User: The target is an SMI1/KNR4 family protein from Bacteroidota, possibly a single domain of it: MLSEKIVNYLKDEPQLLAENKEIYRSALKKNGFDEKSEFVEFATTYGTEFNGSEGFMFNVVRDLLDDSSTGVNYNMHNKQNVPLNLISLLDDTTYAFLLYNKEDGSVILVEDGNVEKVIKGNYDKKWNSFNEFLEEFFEIA

The starting binder is a nanobody: QVQLQESGGGLVQAGGSLRLSCAASGSIYYLTAMGWYRQAPGKQREFVAISGSKRPGYAGSVKGRFTISRDNAKNTVYLQMNSLEPEDTAVYYCNVKDQIGAYWGQGTQVTVSA

Modelled complex:
């Protein structure tokens, strides 16, 4: 579950519209996300973009709906050969990768757009959970 | 469907300023974000600025020089670009987002001469 700190920080944010909830859940399920994960709770509650410590975190589910050459994750997986379990939280991979791992819920940062480090499984920073990442990203004390 | 009308591009000398505008119309009731991206020749399109939920966000290369603002009554987003550098030369694209999709303007050329 999302931590109480995160829920309180986001309490006034626009929420995912009721008409889009099933579209989001279907897209996440199709893409192999754990429906009980903190990430899915976050993504199906809020339908917007956030600015924080690691830059601009875009709406990942909206990107996953764009299964084409204009999709960030589509290009990252198909043109840059990043493993499918790693999901970009940024809409621009030129200067950094900020990647959610669907398999264990961790987040990694790889600086300088260094795709070779991503492919080798290396990173510059790691958060062991999505809650841990969000608390730092939103700078929650 | 969303229609975007961009304006304000052009040629300016280094150190100068330009203001870009983008007006959105059509199915615009649930837009979550309006912003700007740019593409220089031979480079990938890159994020510039976004006016979203909590606060505006900026690419590091433009922070402090560019300011995004939004007039919700006109559904128009503006990019005030100050202290322009030759490296800012690019086609600038308006982008608006809702929960399902993203919509792109046609682009406006900004050229910064030395």

How does it sit?

Model: All structures and binding outcomes here are computed, not measured. Numbering is sequential along each chain, with no antibody scheme.

In the binder's CDR3, Gln99 hydrogen-bonds to the target's Asn20 and the backbone of Gln15 and Leu17, Lys97 lies between target Glu49 and Arg62, and Ile100 meets Leu65. From CDR2, Ser53 and Lys54 engage target Glu13, while Ile50 rests on Phe56. From CDR1, Tyr30 touches target Leu17 and Thr32 bonds to Glu49. The framework reaches target Phe56, Asp91 and Tyr95. This design is the first incumbent, the one each mutant is built from and compared with until a better one replaces it.

User: What happens with binder Tyr30 to Phe and Ser53 to Arg?

Model: That mutant is predicted to bind more weakly. Phe30 keeps the contact with target Leu17. Arg53 turns serine's hydrogen bond with Glu13 into a salt bridge and reaches Phe50 and the backbone of Pro14 and Tyr46. These contacts look favorable and don't explain the decline.

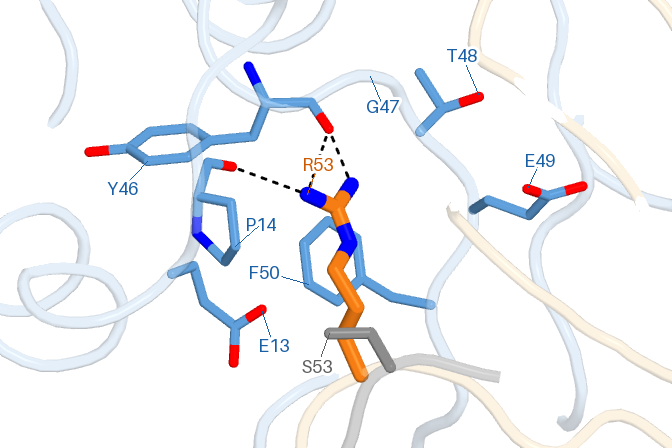
Ser53 to Arg near target Glu13, Pro14, Tyr46 and Phe50, with the old side chain gray, the new one orange and target residues blue. Throughout, dashed lines are the polar contacts of just the one model drawn; the text goes by what most predictions agree on, which may be fewer bonds.

User: And Asp98 to Asn, in CDR3?

Model: Predicted binding is about the same, so the incumbent stays. Both residues bond to target Arg62 through their own backbone, which probably makes the side-chain charge dispensable. Binder Gln99 adds a bond to the backbone of Gly47, without evident benefit.

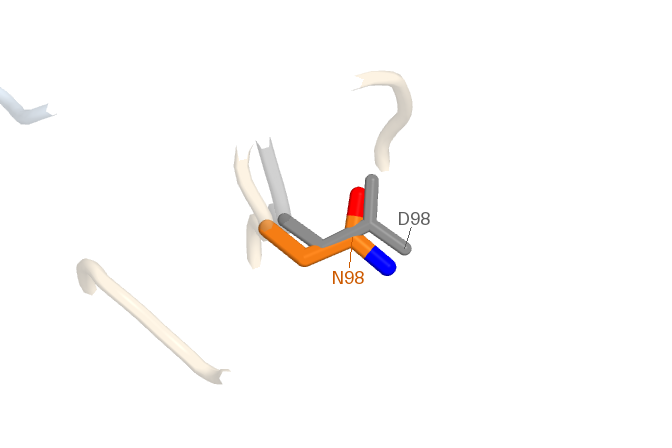
Asp98 to Asn, with no target residue near enough to be drawn.

User: How about Ala33 to Val in CDR1 and Pro56 to Val in CDR2?

Model: The pair makes a poorer predicted binder. Val33 presses against target Glu49, which alanine only grazes, and position 56 still just brushes Asn51. Binder Lys97 gains a salt bridge to Glu49, but Thr32 loses its bond there and Lys54 leaves target Tyr9. Those losses may outweigh the gains.

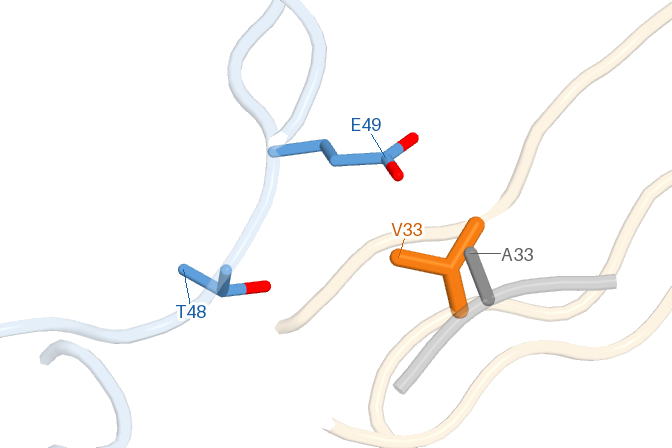
Ala33 to Val beside target Thr48 and Glu49.

User: What about Ala33 to Leu with Arg55 to Ser?

Model: This mutant is predicted to bind more weakly. Leu33 reaches target Glu49 and Phe56, while Ser55, in CDR2, gives up arginine's faint contacts with Gly52 and Glu139. Either crowding at 33 or removing a positive charge near Glu139 could be responsible.

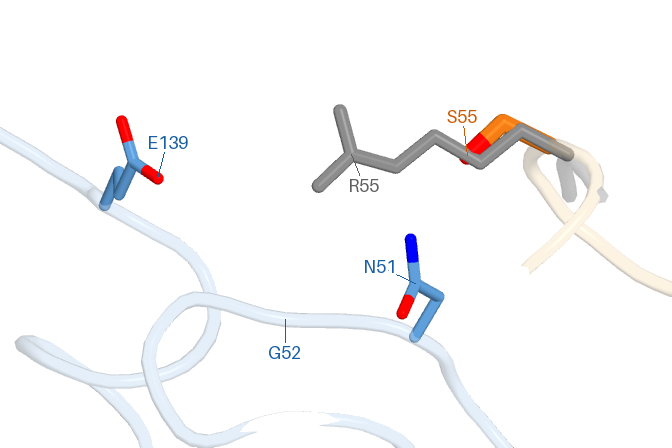
Arg55 to Ser near target Asn51, Gly52 and Glu139.

User: And Ser53 to Trp alone?

Model: There is no clear change in predicted binding. The large ring spreads over target Tyr9, Leu10, Pro14 and Phe50 and still hydrogen-bonds to Glu13, but binder Lys54 loses its bond to the Tyr9 backbone. The site has room for bulk, apparently without rewarding it. The incumbent stands.

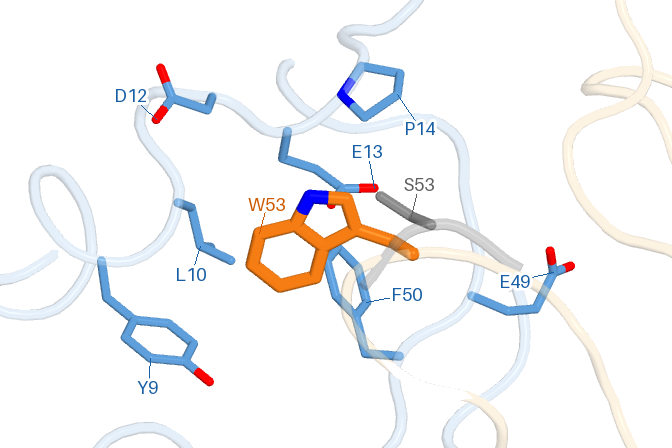
Ser53 to Trp among target Tyr9, Leu10, Glu13, Pro14 and Phe50.

User: What do Ala33 to Lys and Gly101 to Asp do?

Model: They yield a far poorer predicted binder, with no reliable placement on the target. In the incumbent, Ala33 skims target Glu49 and Gly101, in CDR3, skims Arg62. Opposite charges look attractive on paper, but the larger side chains may not fit, or CDR3 may need glycine's flexibility.

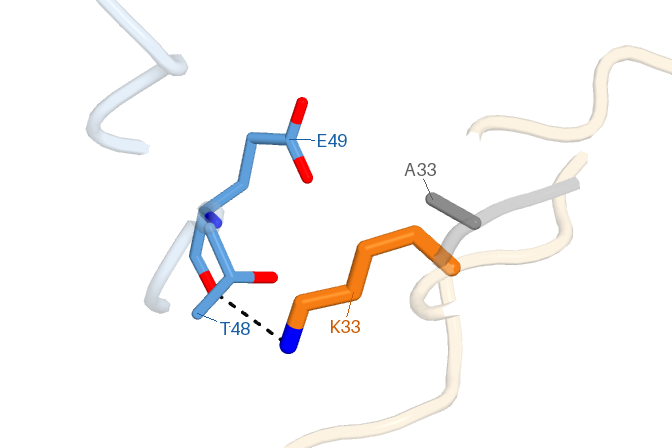
Ala33 to Lys near target Thr48 and Glu49.

User: How does Gly52 to Ala fare, in CDR2?

Model: It is predicted to bind more tightly and becomes the incumbent. Glycine has no consistent target contact, whereas alanine's methyl rests against Glu49. Filling that gap, and perhaps stiffening the loop, seems to outweigh the loss of binder Lys54's salt bridge with target Glu13.

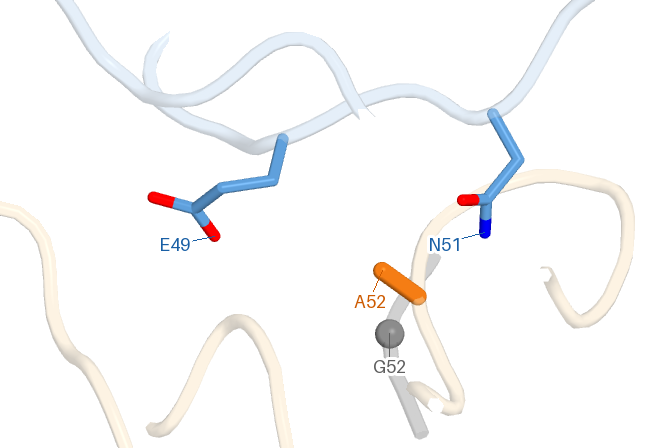
Gly52 to Ala beside target Glu49 and Asn51.

User: With Ala52 in place, what about Tyr30 to Trp?

Model: Predicted binding holds about level, and the swap is not kept. Tyrosine leans on target Leu17, while tryptophan finds no lasting partner. That suggests this CDR1 contact contributes little.

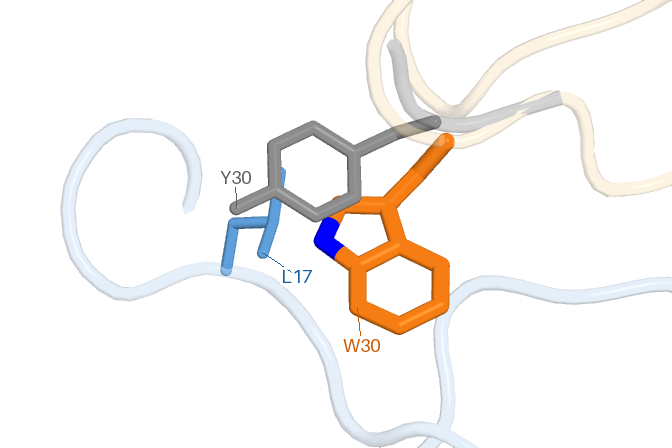
Tyr30 to Trp near target Leu17.

User: And Ile100 to Tyr?

Model: The result is a poorer predicted binder. In this incumbent, Ile100 sits against Asn20 and Ile23 on a target helix. Tyrosine drops Ile23, touches Leu17 and hydrogen-bonds to Glu19 and Asn20, while binder Lys97 loses its packing against Arg62. Exposed hydrogen bonds compete with water, so they may be a poor trade for a snug nonpolar contact.

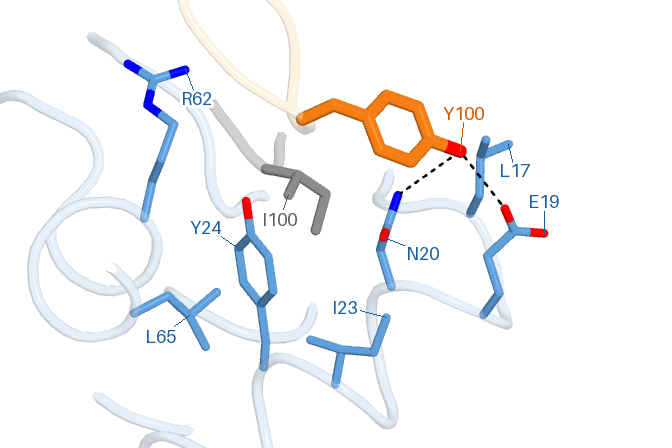
Ile100 to Tyr near target Leu17, Glu19, Asn20 and Ile23.

User: What comes of Tyr30 to Leu with Lys97 to Asp?

Model: Together they are predicted to bind more weakly. Leu30 touches target Pro14 as well as Leu17. Asp97 replaces lysine's repulsion from target Arg62 with a salt bridge, but now faces the like charge of Glu49, and binder Asp98 loses its backbone bond to Arg62. The charge reversal is a plausible cause, though it is not isolated.

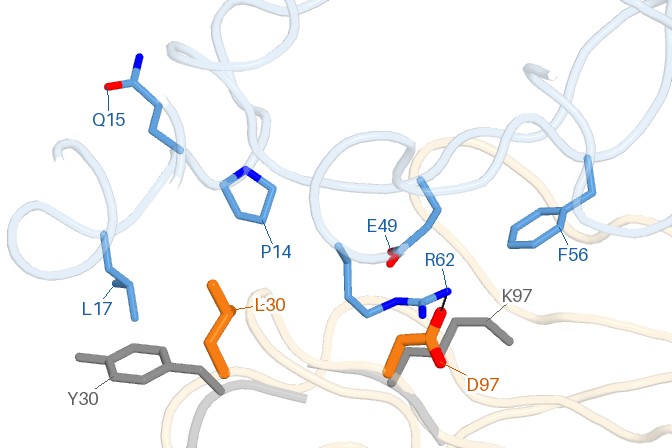
Lys97 to Asp and Tyr30 to Leu, with target Pro14, Leu17, Glu49 and Arg62.

User: How about Ala52 to Ile and Ile100 to Leu?

Model: Predicted binding is essentially unchanged, so Ala52 and Ile100 stay. Leu100 keeps target Asn20 and Ile23. Ile52 extends beyond Glu49 to Phe50 and Asn51, but binder Ser53 slips off Phe50 and Arg55 off target Gly52. The extra bulk seems merely to redistribute contacts.

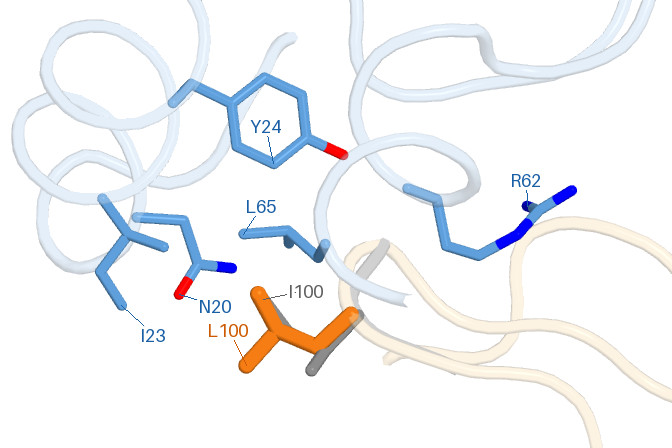
Ile100 to Leu beside target Asn20 and Ile23.

User: And Lys54 to Trp with Pro56 to Leu?

Model: This mutant is predicted to bind far more weakly, and no trustworthy bound arrangement emerges. The incumbent's Lys54 lies along target Tyr9 and Glu13 and bonds to the Tyr9 backbone, while Pro56 hardly reaches Asn51. A bulky, neutral ring may fail to replace that slender, charged chain, or losing proline may reshape CDR2.

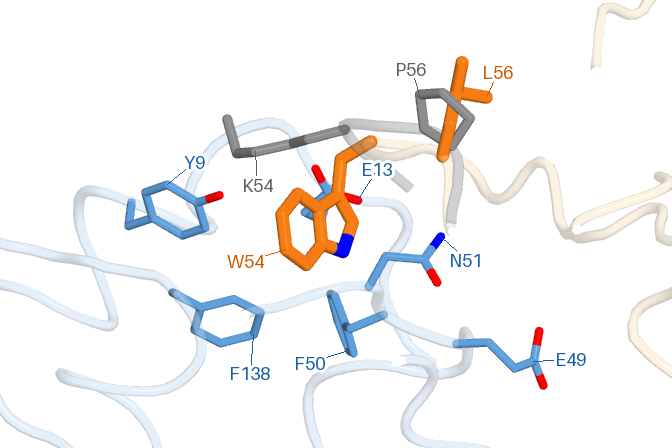
Lys54 to Trp and Pro56 to Leu, overlaid on the incumbent's pose near target Tyr9, Glu13 and Asn51.

User: What about Ala52 to Leu and Lys97 to Arg?

Model: Predicted binding comes out much the same, leaving the incumbent in place. Arg97 forms salt bridges with target Glu49 and Asp91, which lysine lacks here, though it remains near Arg62. Leu52 adds target Asn51 and Phe56, but binder Ser53 loses Glu13 and Phe50, and Thr32 loses Thr48. Gains and losses may cancel.

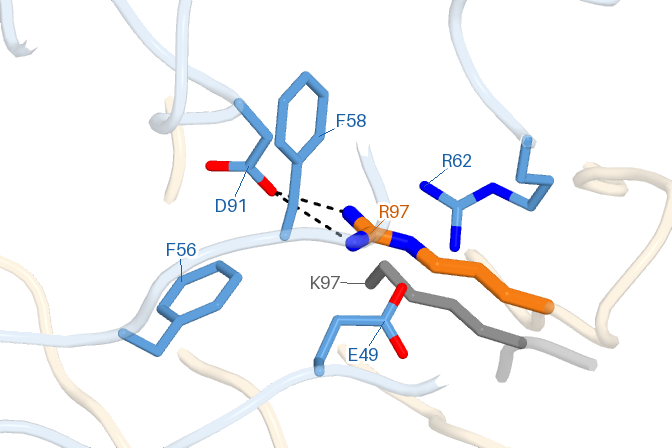
Lys97 to Arg among target Glu49, Phe56, Arg62 and Asp91.

User: How do Ala33 to Asn and Gln99 to Phe fare?

Model: They make a much poorer predicted binder. Asn33 gains a hydrogen bond to target Glu49. Phe99 still touches Leu16 and Tyr24, but cannot reproduce glutamine's bonds to Asn20 and the backbone of Gln15, Leu17 and Gly47. Losing that network is the likeliest cause, although Asn33 may contribute.

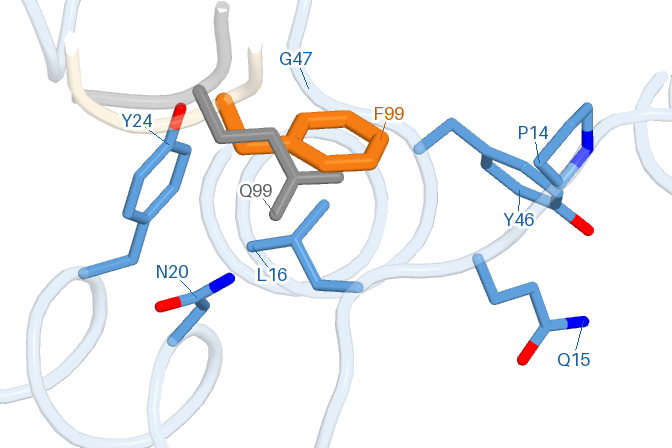
Gln99 to Phe among target Gln15, Leu16, Asn20, Tyr24 and Gly47.

User: And Tyr30 to Phe with Lys97 to Arg?

Model: This mutant is a better predicted binder and takes over as the incumbent. Phe30 shifts from target Leu17 to Pro14. Arg97 bridges Glu49 and Asp91 and lies against Phe56, despite nearby Arg62, and binder Lys54 regains its salt bridge with Glu13. Arginine's broad charged group plausibly suits the acidic site, but neither swap appears alone, so the credit belongs to the pair.

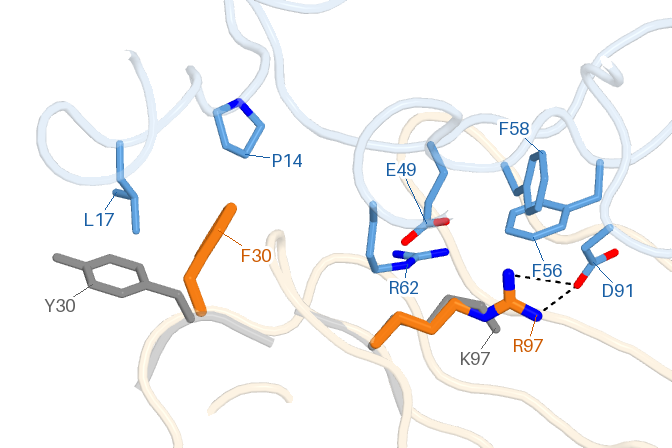
Lys97 to Arg and Tyr30 to Phe, with target Pro14, Leu17, Glu49, Phe56, Arg62 and Asp91.

User: Which design is best overall, and what does this target want?

Model: The best carries Tyr30 to Phe, Gly52 to Ala and Lys97 to Arg. It is predicted to bind more tightly than the start, with moderate confidence in its interface: QVQLQESGGGLVQAGGSLRLSCAASGSIYFLTAMGWYRQAPGKQREFVAISASKRPGYAGSVKGRFTISRDNAKNTVYLQMNSLEPEDTAVYYCNVRDQIGAYWGQGTQVTVSA

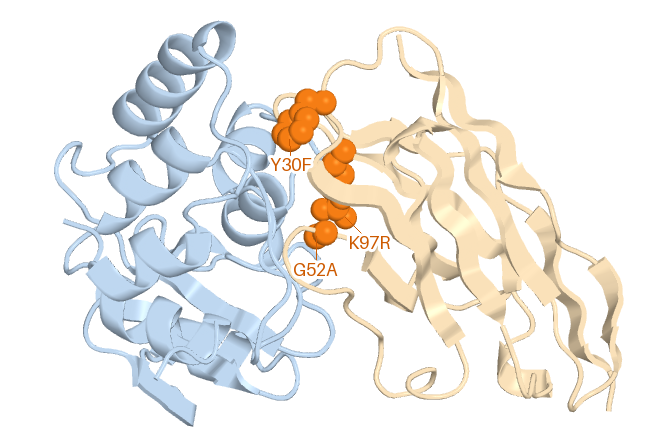
The whole final complex, target pale blue and binder pale orange, with side chains that differ from the start as orange spheres.

In CDR3, the predictions favor an amide at binder position 99, bonding into the target's Gln15 to Asn20 stretch, and an aliphatic residue at 100 against Ile23. They favor arginine at 97, reaching target Glu49 and Asp91, when combined with Phe30 and Ala52. Position 98 works through its backbone and accepts Asp or Asn.

In CDR2, they favor alanine at 52 against target Glu49, the only gain traced to a single swap, and retaining Lys54 and Arg55 toward target Glu13 and Glu139. Binder Thr32, Tyr37 and Ile50 also support the interface, though none is varied.

They argue against tyrosine at 100 and, from paired swaps only, against enlarging Ala33, replacing Pro56, putting acids at 97 or 101, or putting aromatic rings at 54 or 99. Extra bulk at 52 or 53 adds contacts without improving predicted binding, so the predictions favor modest additions that preserve the neighbors' hydrogen bonds.